# Mutating a minibinder against a DUF2577 domain-containing protein

The target was a DUF2577 domain-containing protein from Oscillospiraceae.

Target sequence: MAEETEKTSIKQLFQGMVGNGAEVLQGIVKSTSPLKIQIVNDEKLIIGQNITIVPWHLTDYSTEVTVHWRTESESGGSGDASFASHSHAIEGRKAITVHNALKVGEKVHVLAFNKGKQYFVLDRVS

Starting binder sequence: SEREARRRLRKILRQIIDAFEHMRGLSPRVRRRLEELKRAYREGDLERAFKAALAALEAKANQ

Predicted structure:
Amino acid sequence: MAEETEKTSIKQLFQGMVGNGAEVLQGIVKSTSPLKIQIVNDEKLIIGQNITIVPWHLTDYSTEVTVHWRTESESGGSGDASFASHSHAIEGRKAITVHNALKVGEKVHVLAFNKGKQYFVLDRVS
Amino acid sequence: SEREARRRLRKILRQIIDAFEHMRGLSPRVRRRLEELKRAYREGDLERAFKAALAALEAKANQ
Repeated sequence: MAEETEKTSIKQLFQGMVGNGAEVLQGIVKSTSPLKIQIVNDEKLIIGQNITIVPWHLTDYSTEVTVHWRTESESGGSGDASFASHSHAIEGRKAITVHNALKVGEKVHVLAFNKGKQYFVLDRVS
Repeated sequence: SEREARRRLRKILRQIIDAFEHMRGLSPRVRRRLEELKRAYREGDLERAFKAALAALEAKANQ
């Protein structure tokens, strides 16, 4: 296959995009309420909640899933009698909460934009 | 790898789109930039999509 797709790394893509007034930085979450992120390699730069956008998926968010399973949960800890309705198949769309909010100590990539005055959290660094 | 880097960038762009779609009170300027971003994203034009994403973010910050 042609080398053009293999020569482009995410670093190179972002470097080519720096001319658009943006920069990708690493940060460490220092606080979550209020949000504070320490930018790596700049001990004086801690970005705060008011200048940082956190995408929806990095929160405790609600969504729906399609499920096909049988639950074992028992309301009130009851036995089997009143409770056959709690030990039946659950099928279809079900609302859940995904606990994916940022936590203290996590590393993130952030996008600095607007001449370094504002930030968008891109994702956690693996 | 290069392929992995492009996949990660595409994921980041999707996340920016999703973030905007969960916001309320977007100005017409922000919405126009978001539509440009979504179009470029669908076409696989990651550079144009990223430029549109920056424009949308700056418009949001300044509204």

All structures and binding outcomes described here were predicted by computation, not measured.

## Trial 1: R6F and R8N

Judged against the incumbent, at this point the starting design, the R6F/R8N variant's predicted hold on the target was about as firm. Neither position, both in the binder's first helix, engaged the target steadily before or after, which may explain the indifference. The mutations were not kept.

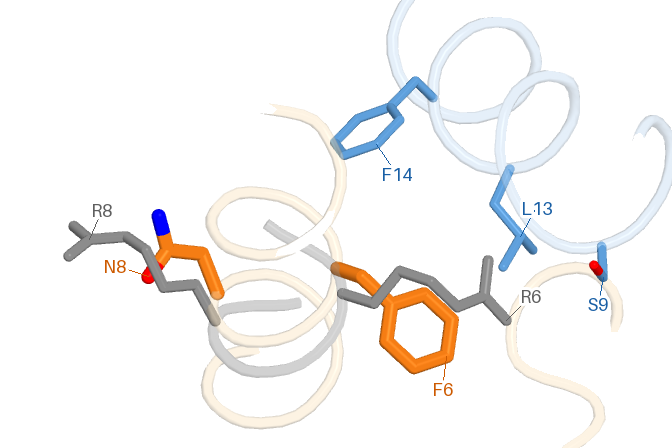
R6F and R8N near target S9, L13 and F14, with old side chains gray, new ones orange and target residues blue. In every panel, a dashed line is a polar contact in that particular model; the text follows the consensus of the predictions, so the two can differ.

## Trial 2: A5E and I12V

The binder bearing A5E and I12V was predicted to stick about as well as the incumbent. The pose shifted, and position 5 of helix 1 traded target I10 for L13. Valine at 12 still reached target L122, apparently supplying enough hydrophobic surface. The incumbent stayed.

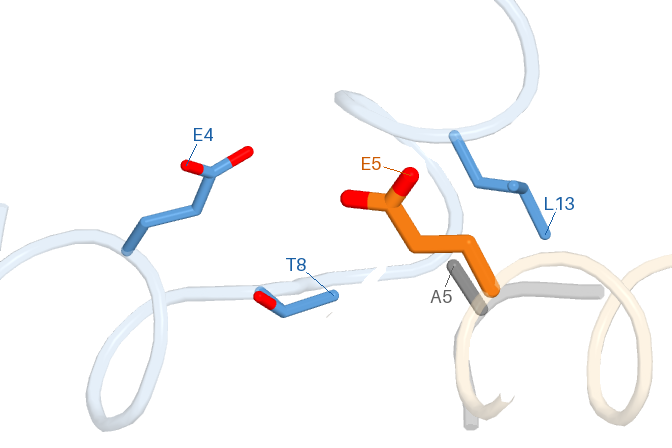
A5E near target E4, T8 and L13.

## Trial 3: R6Y and L57V

With R6Y and L57V in the binder, predicted affinity fell sharply, and the variant could not be placed reliably on the target. Binder L57, in helix 3, had rested against target F113 and F120, which the shorter valine might not reach. Position 6 had already tolerated an aromatic ring, so L57V was the likelier cause. Both were discarded.

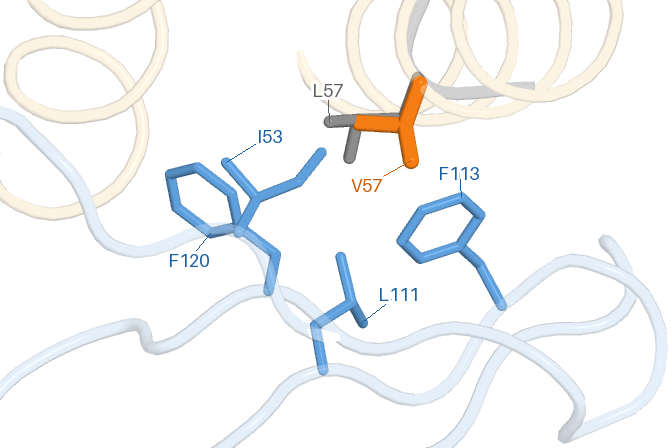
L57V with target I53, L111, F113 and F120.

## Trial 4: E2N, H22Y and F50Y

Versus the incumbent, the E2N/H22Y/F50Y variant was predicted to be a far weaker binder, and it was dropped. Binder E2 had hydrogen-bonded to the backbone of target K7 and T8, loop residue H22 had met target W56, and F50 in helix 3 had met target M17. Tyrosine at 50 may have put a hydroxyl in greasy surroundings, but no dependable pose emerged to check this.

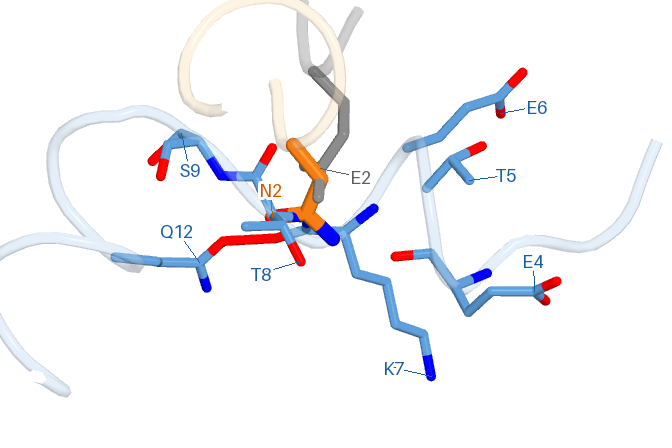
E2N beside the target stretch from E4 to S9 and Q12.

## Trial 5: L54A and E58L

The modelled hold of the L54A/E58L variant was far looser than the incumbent's, and its position on the target was uncertain. In helix 3, L54 had lain against target N20 and A22, while E58 only grazed target N20, F113 and N114. Alanine plausibly left a gap, though losing the charge at 58 could also have mattered. Neither was retained.

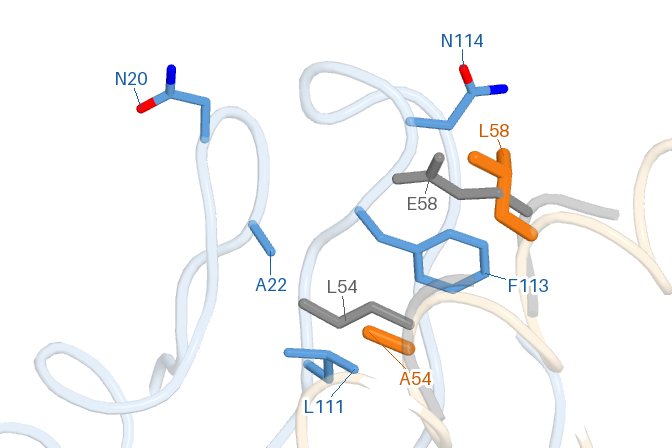
L54A and E58L with target N20, A22, L111, F113 and N114.

## Trial 6: I16Q, E47D and A61E

The binder bearing I16Q, E47D and A61E was expected to stick far worse than the incumbent and was set aside without a trustworthy pose. Binder I16 had contacted target F120, A61 had contacted target F113 and Q118, and E47 had just brushed target M17. Polar groups at 16 and 61 probably suited the aromatic surface poorly.

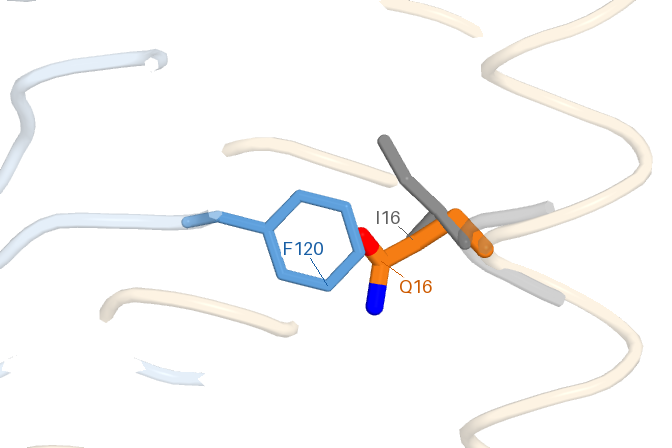
I16Q with target F120.

## Trial 7: I12V, F50Y and L57I

When I12V, F50Y and L57I were introduced, computed affinity dropped steeply and no clear binding mode remained. I12V had been tolerated in trial 2, so suspicion fell on the two helix 3 positions, which had faced target M17, F113 and F120. Isoleucine branches closer to the backbone than leucine and may have fitted differently. The incumbent was unchanged.

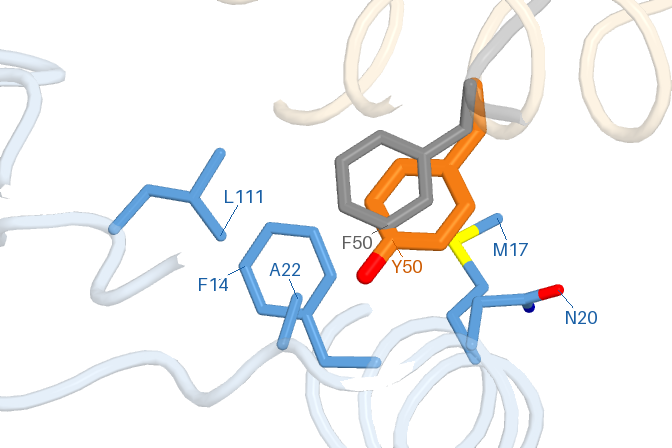
F50Y with target F14, M17, N20, A22 and L111.

## Trial 8: A5V, I12F and L54A

Versus the incumbent, the A5V/I12F/L54A variant was a much weaker binder in the prediction, and it was rejected. It enlarged the side chains that had met target I10 and L122 and again shortened the one against target N20 and A22. Crowding or a cavity could have been responsible, but the pose was too uncertain to tell.

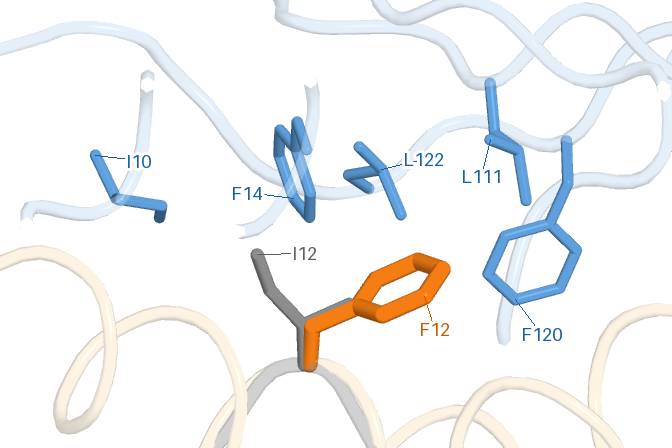
I12F with target I10, F14, L111, F120 and L122.

## Trial 9: K11E, Q15S and L54F

The K11E/Q15S/L54F variant's predicted hold was looser than the incumbent's, with no reliable placement. In helix 1, K11 had formed a salt bridge with target D123, and Q15 had hydrogen-bonded to target H57 and D123. Glutamate would be expected to repel that aspartate, serine offered less reach, and phenylalanine at 54 needed more room. None was kept.

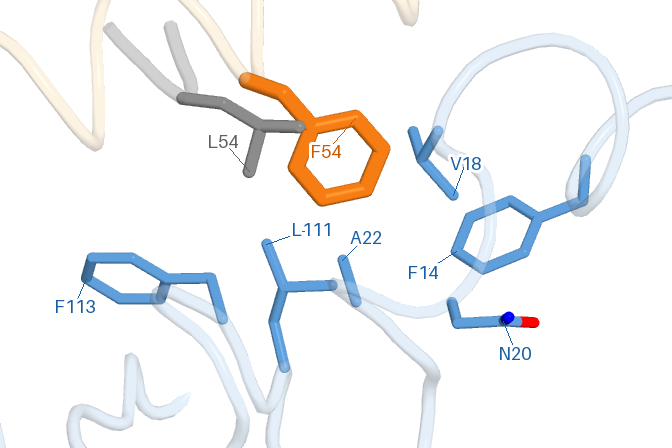
L54F with target F14, V18, N20, A22, L111 and F113.

## Trial 10: A5S, L46M and L57Y

The binder bearing A5S, L46M and L57Y was predicted to stick much worse than the incumbent, and its pose was unresolved. Binder A5 had met target I10, while L46 scarcely reached target M17. Tyrosine joined valine and isoleucine as poorly faring replacements for L57, hinting that leucine's shape suited target F113 and F120, although none was tested alone. The variant was dropped.

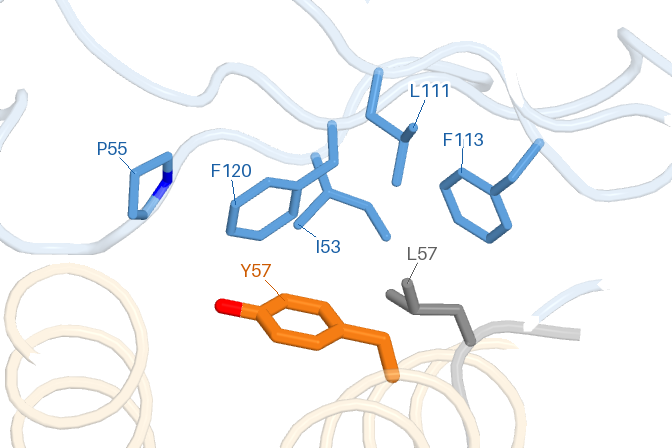
L57Y with target I53, P55, L111, F113 and F120.

## Trial 11: A5S, L9M and L54S

Putting A5S, L9M and L54S into the binder greatly lowered predicted affinity and left no convincing pose. Binder L9, in helix 1, had lain against target L13 and F14. Methionine preserved its nonpolar character, whereas the serines probably weakened the packing at target I10 and A22. The incumbent remained.

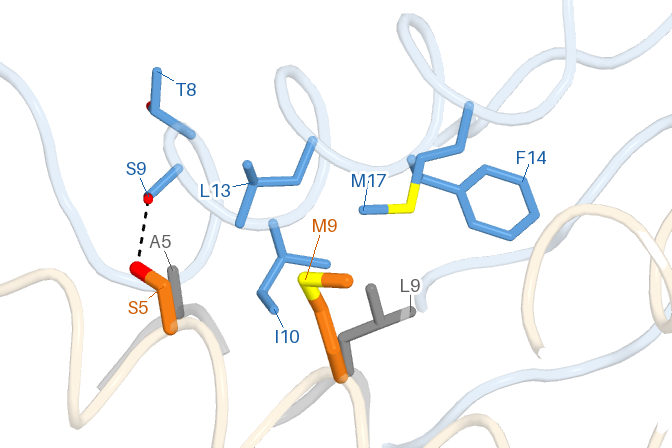
L9M and A5S with target T8, S9, I10, L13, F14 and M17.

## Trial 12: E2N, A5F and H22I

Versus the incumbent, the E2N/A5F/H22I variant was computed to be a far weaker binder and was discarded. It altered the hydrogen-bonding residue at 2, added bulk where A5 had met target I10, and removed the ring beside target W56. With no credible pose, these effects could not be separated.

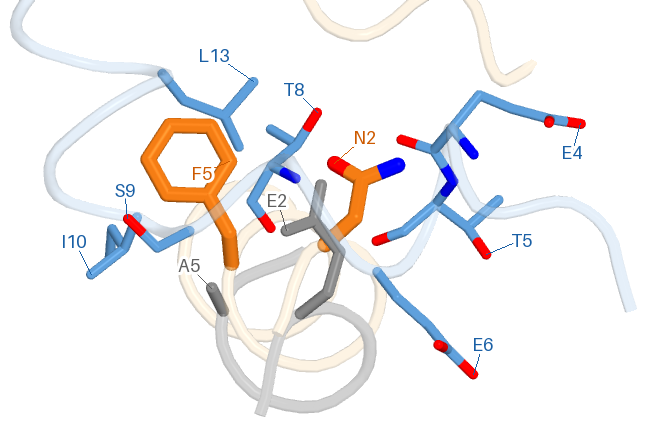
E2N and A5F near target E4, T5, E6, T8, S9, I10 and L13.

## Trial 13: R8K, Q15M and I16L

Judged against the incumbent, the R8K/Q15M/I16L variant had a looser predicted hold. Methionine at 15 touched target D123 but lacked glutamine's hydrogen bonds to it and to target H57. Leucine at 16 kept target F120 and added L122, while position 8 still made no steady contact. The contacts did not single out a cause, and the mutations were not kept.

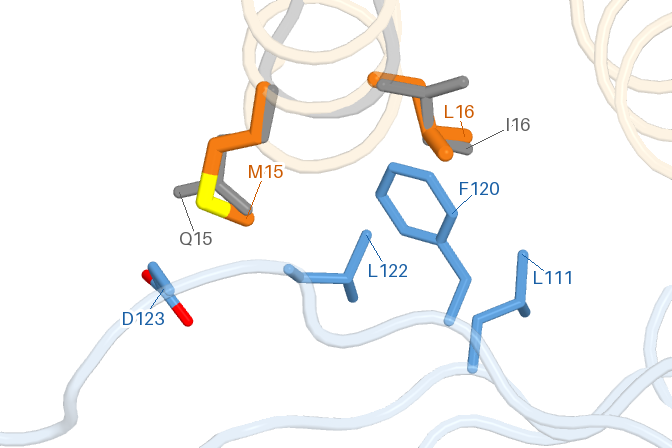
Q15M and I16L with target L111, F120, L122 and D123.

## Trial 14: Q15L, D18R and Y41A

The binder bearing Q15L, D18R and Y41A was predicted to stick better than the incumbent and replaced it. Leucine at 15 also gave up the hydrogen bonds, so they were evidently dispensable. Unlike methionine, it settled against target L122, a hydrophobic pairing that may have helped. Positions 18 in helix 1 and 41 in helix 2 made no steady contact before or after, though indirect effects remained possible.

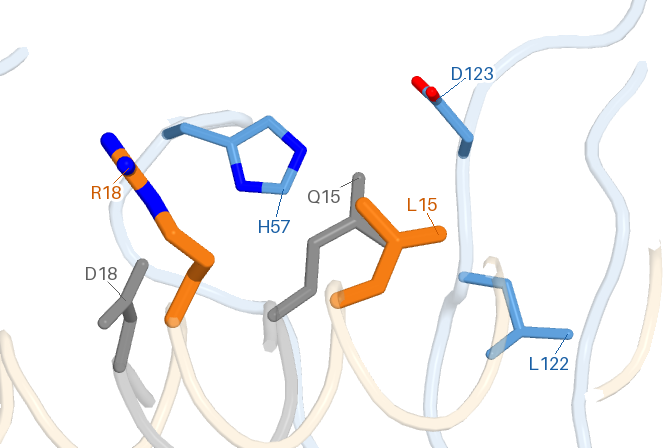
Q15L and D18R with target H57, L122 and D123.

## Trial 15: L9F and A19Y

With L9F and A19Y added, predicted affinity rose, and the variant became the incumbent. Binder L9 had by then touched only target L13, whereas phenylalanine also reached F14 and M17. Tyrosine at 19, in helix 1, added target I53 to alanine's contacts with P55 and F120. Broader nonpolar coverage probably contributed. Elsewhere, binder R6 gained a hydrogen bond to the target T8 backbone, and binder R10 a salt bridge with target E6.

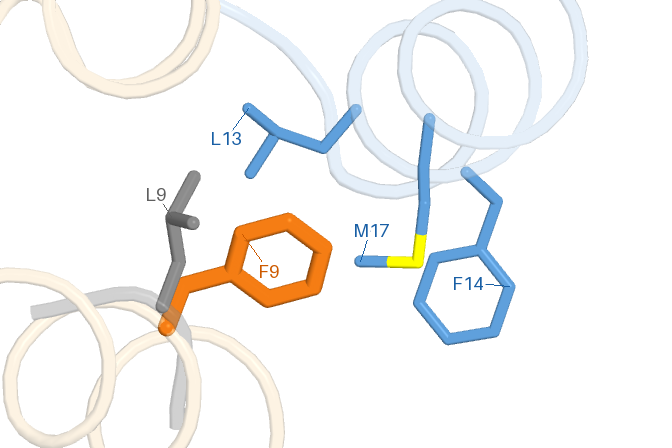
L9F with target L13, F14 and M17.

## Trial 16: G44F, L54I and A61V

Versus the incumbent, the G44F/L54I/A61V variant was predicted to be the weaker binder. Isoleucine at 54 exchanged target N20 for V18 while keeping A22, valine at 61 sat more fully against target F113 and Q118, and loop position 44 lost its faint contact with target E6 and K7. The pose shifted and binder R6 lost its hydrogen bond, perhaps offsetting the new packing. The incumbent stayed.

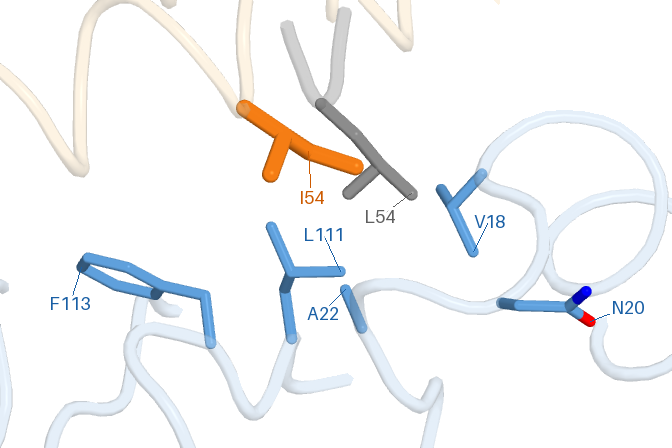
L54I with target V18, N20, A22, L111 and F113.

## Trial 17: F9H, K11L and R18W

The F9H/K11L/R18W variant's modelled hold was far looser than the incumbent's. The more polar histidine at 9 kept target L13 but lost F14 and M17, and leucine at 11 lost the salt bridge to target D123. Tryptophan at 18 touched target H57, as arginine by then did. The losses at 9 and 11 were the likeliest explanation, and the variant was dropped.

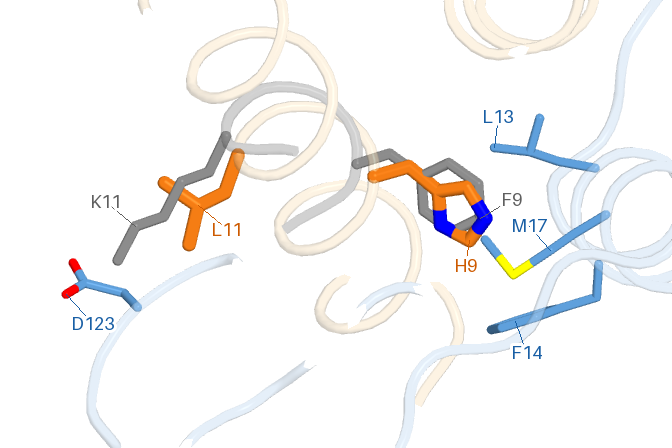
F9H and K11L with target L13, F14, M17 and D123.

## Trial 18: F9L, L13V and Y19G

The binder bearing F9L, L13V and Y19G was expected to stick better than the incumbent and took its place. The restored leucine at 9 met only target F14, and binder position 13 made no steady contact as either residue. Glycine at 19 gave up tyrosine's contacts but formed a backbone-to-backbone hydrogen bond with target W56. The pose shifted, bringing binder M23 against target P55 and binder K60 against target I53. Removing the side chain may have allowed a closer approach that outweighed the lost packing.

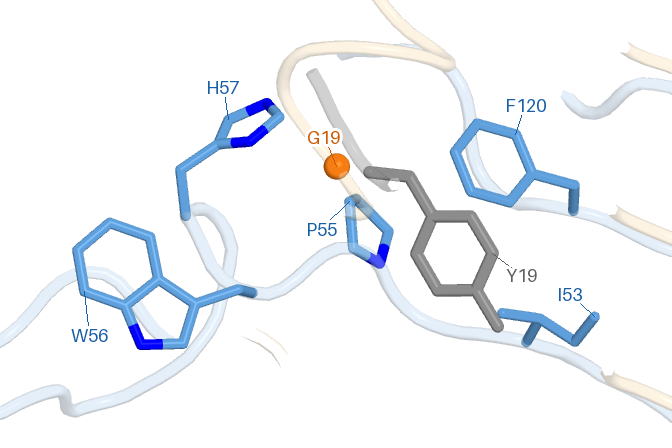
Y19G with target I53, P55, W56, H57 and F120.

## Trial 19: H22V and E47L

When H22V and E47L were introduced, predicted affinity fell sharply. Valine at 22 still touched target W56, and leucine at 47 gained target L13. However, binder G19 lost its backbone hydrogen bond and binder M23 left target P55, suggesting that the fit around this target loop had been disturbed. Neither mutation was kept.

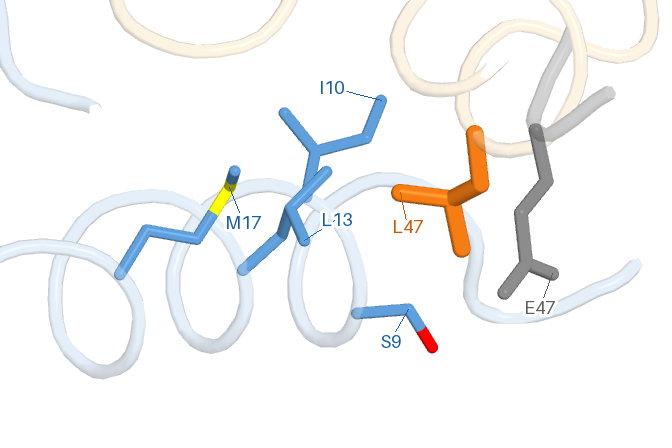
E47L with target S9, I10, L13 and M17.

## The resulting design

The best design came from trial 18. It carried L13V, Q15L, D18R, A19G and Y41A relative to the start, and was predicted to bind far better, with a confidently modelled interface.

Final binder sequence: SEREARRRLRKIVRLIIRGFEHMRGLSPRVRRRLEELKRAAREGDLERAFKAALAALEAKANQ

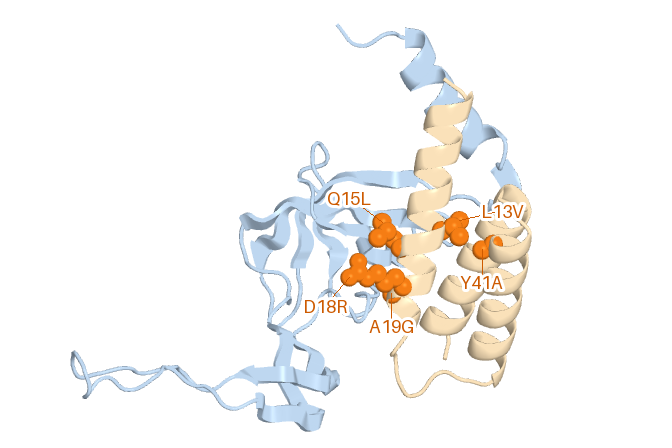
The final complex, with the target pale blue, the binder pale orange and side chains differing from the start as orange spheres.

## What the target wants

The predictions favored a largely hydrophobic interface carried by binder helices 1 and 3. In helix 1, they favored leucine or phenylalanine at 9 against target F14, an aliphatic residue at 12 and leucine at 15 against target L122, and isoleucine at 16 against target F120. In helix 3, they favored F50 against target F14, M17 and A22, L54 against target N20 and A22, and L57 against target F113 and F120.

Around this core, the best model used a positive charge at binder 11 to pair with target D123 and glycine at 19 to bond with the target W56 backbone. Binder R18, H22 and M23 lay against target H57, W56 and P55, respectively.

The predictions disfavored variants that replaced binder L54, L57 or H22, removed the charge at 11, or put more polar residues at 9, 16 or 50. Because mutations were always made in groups, these preferences remained inferences about individual positions.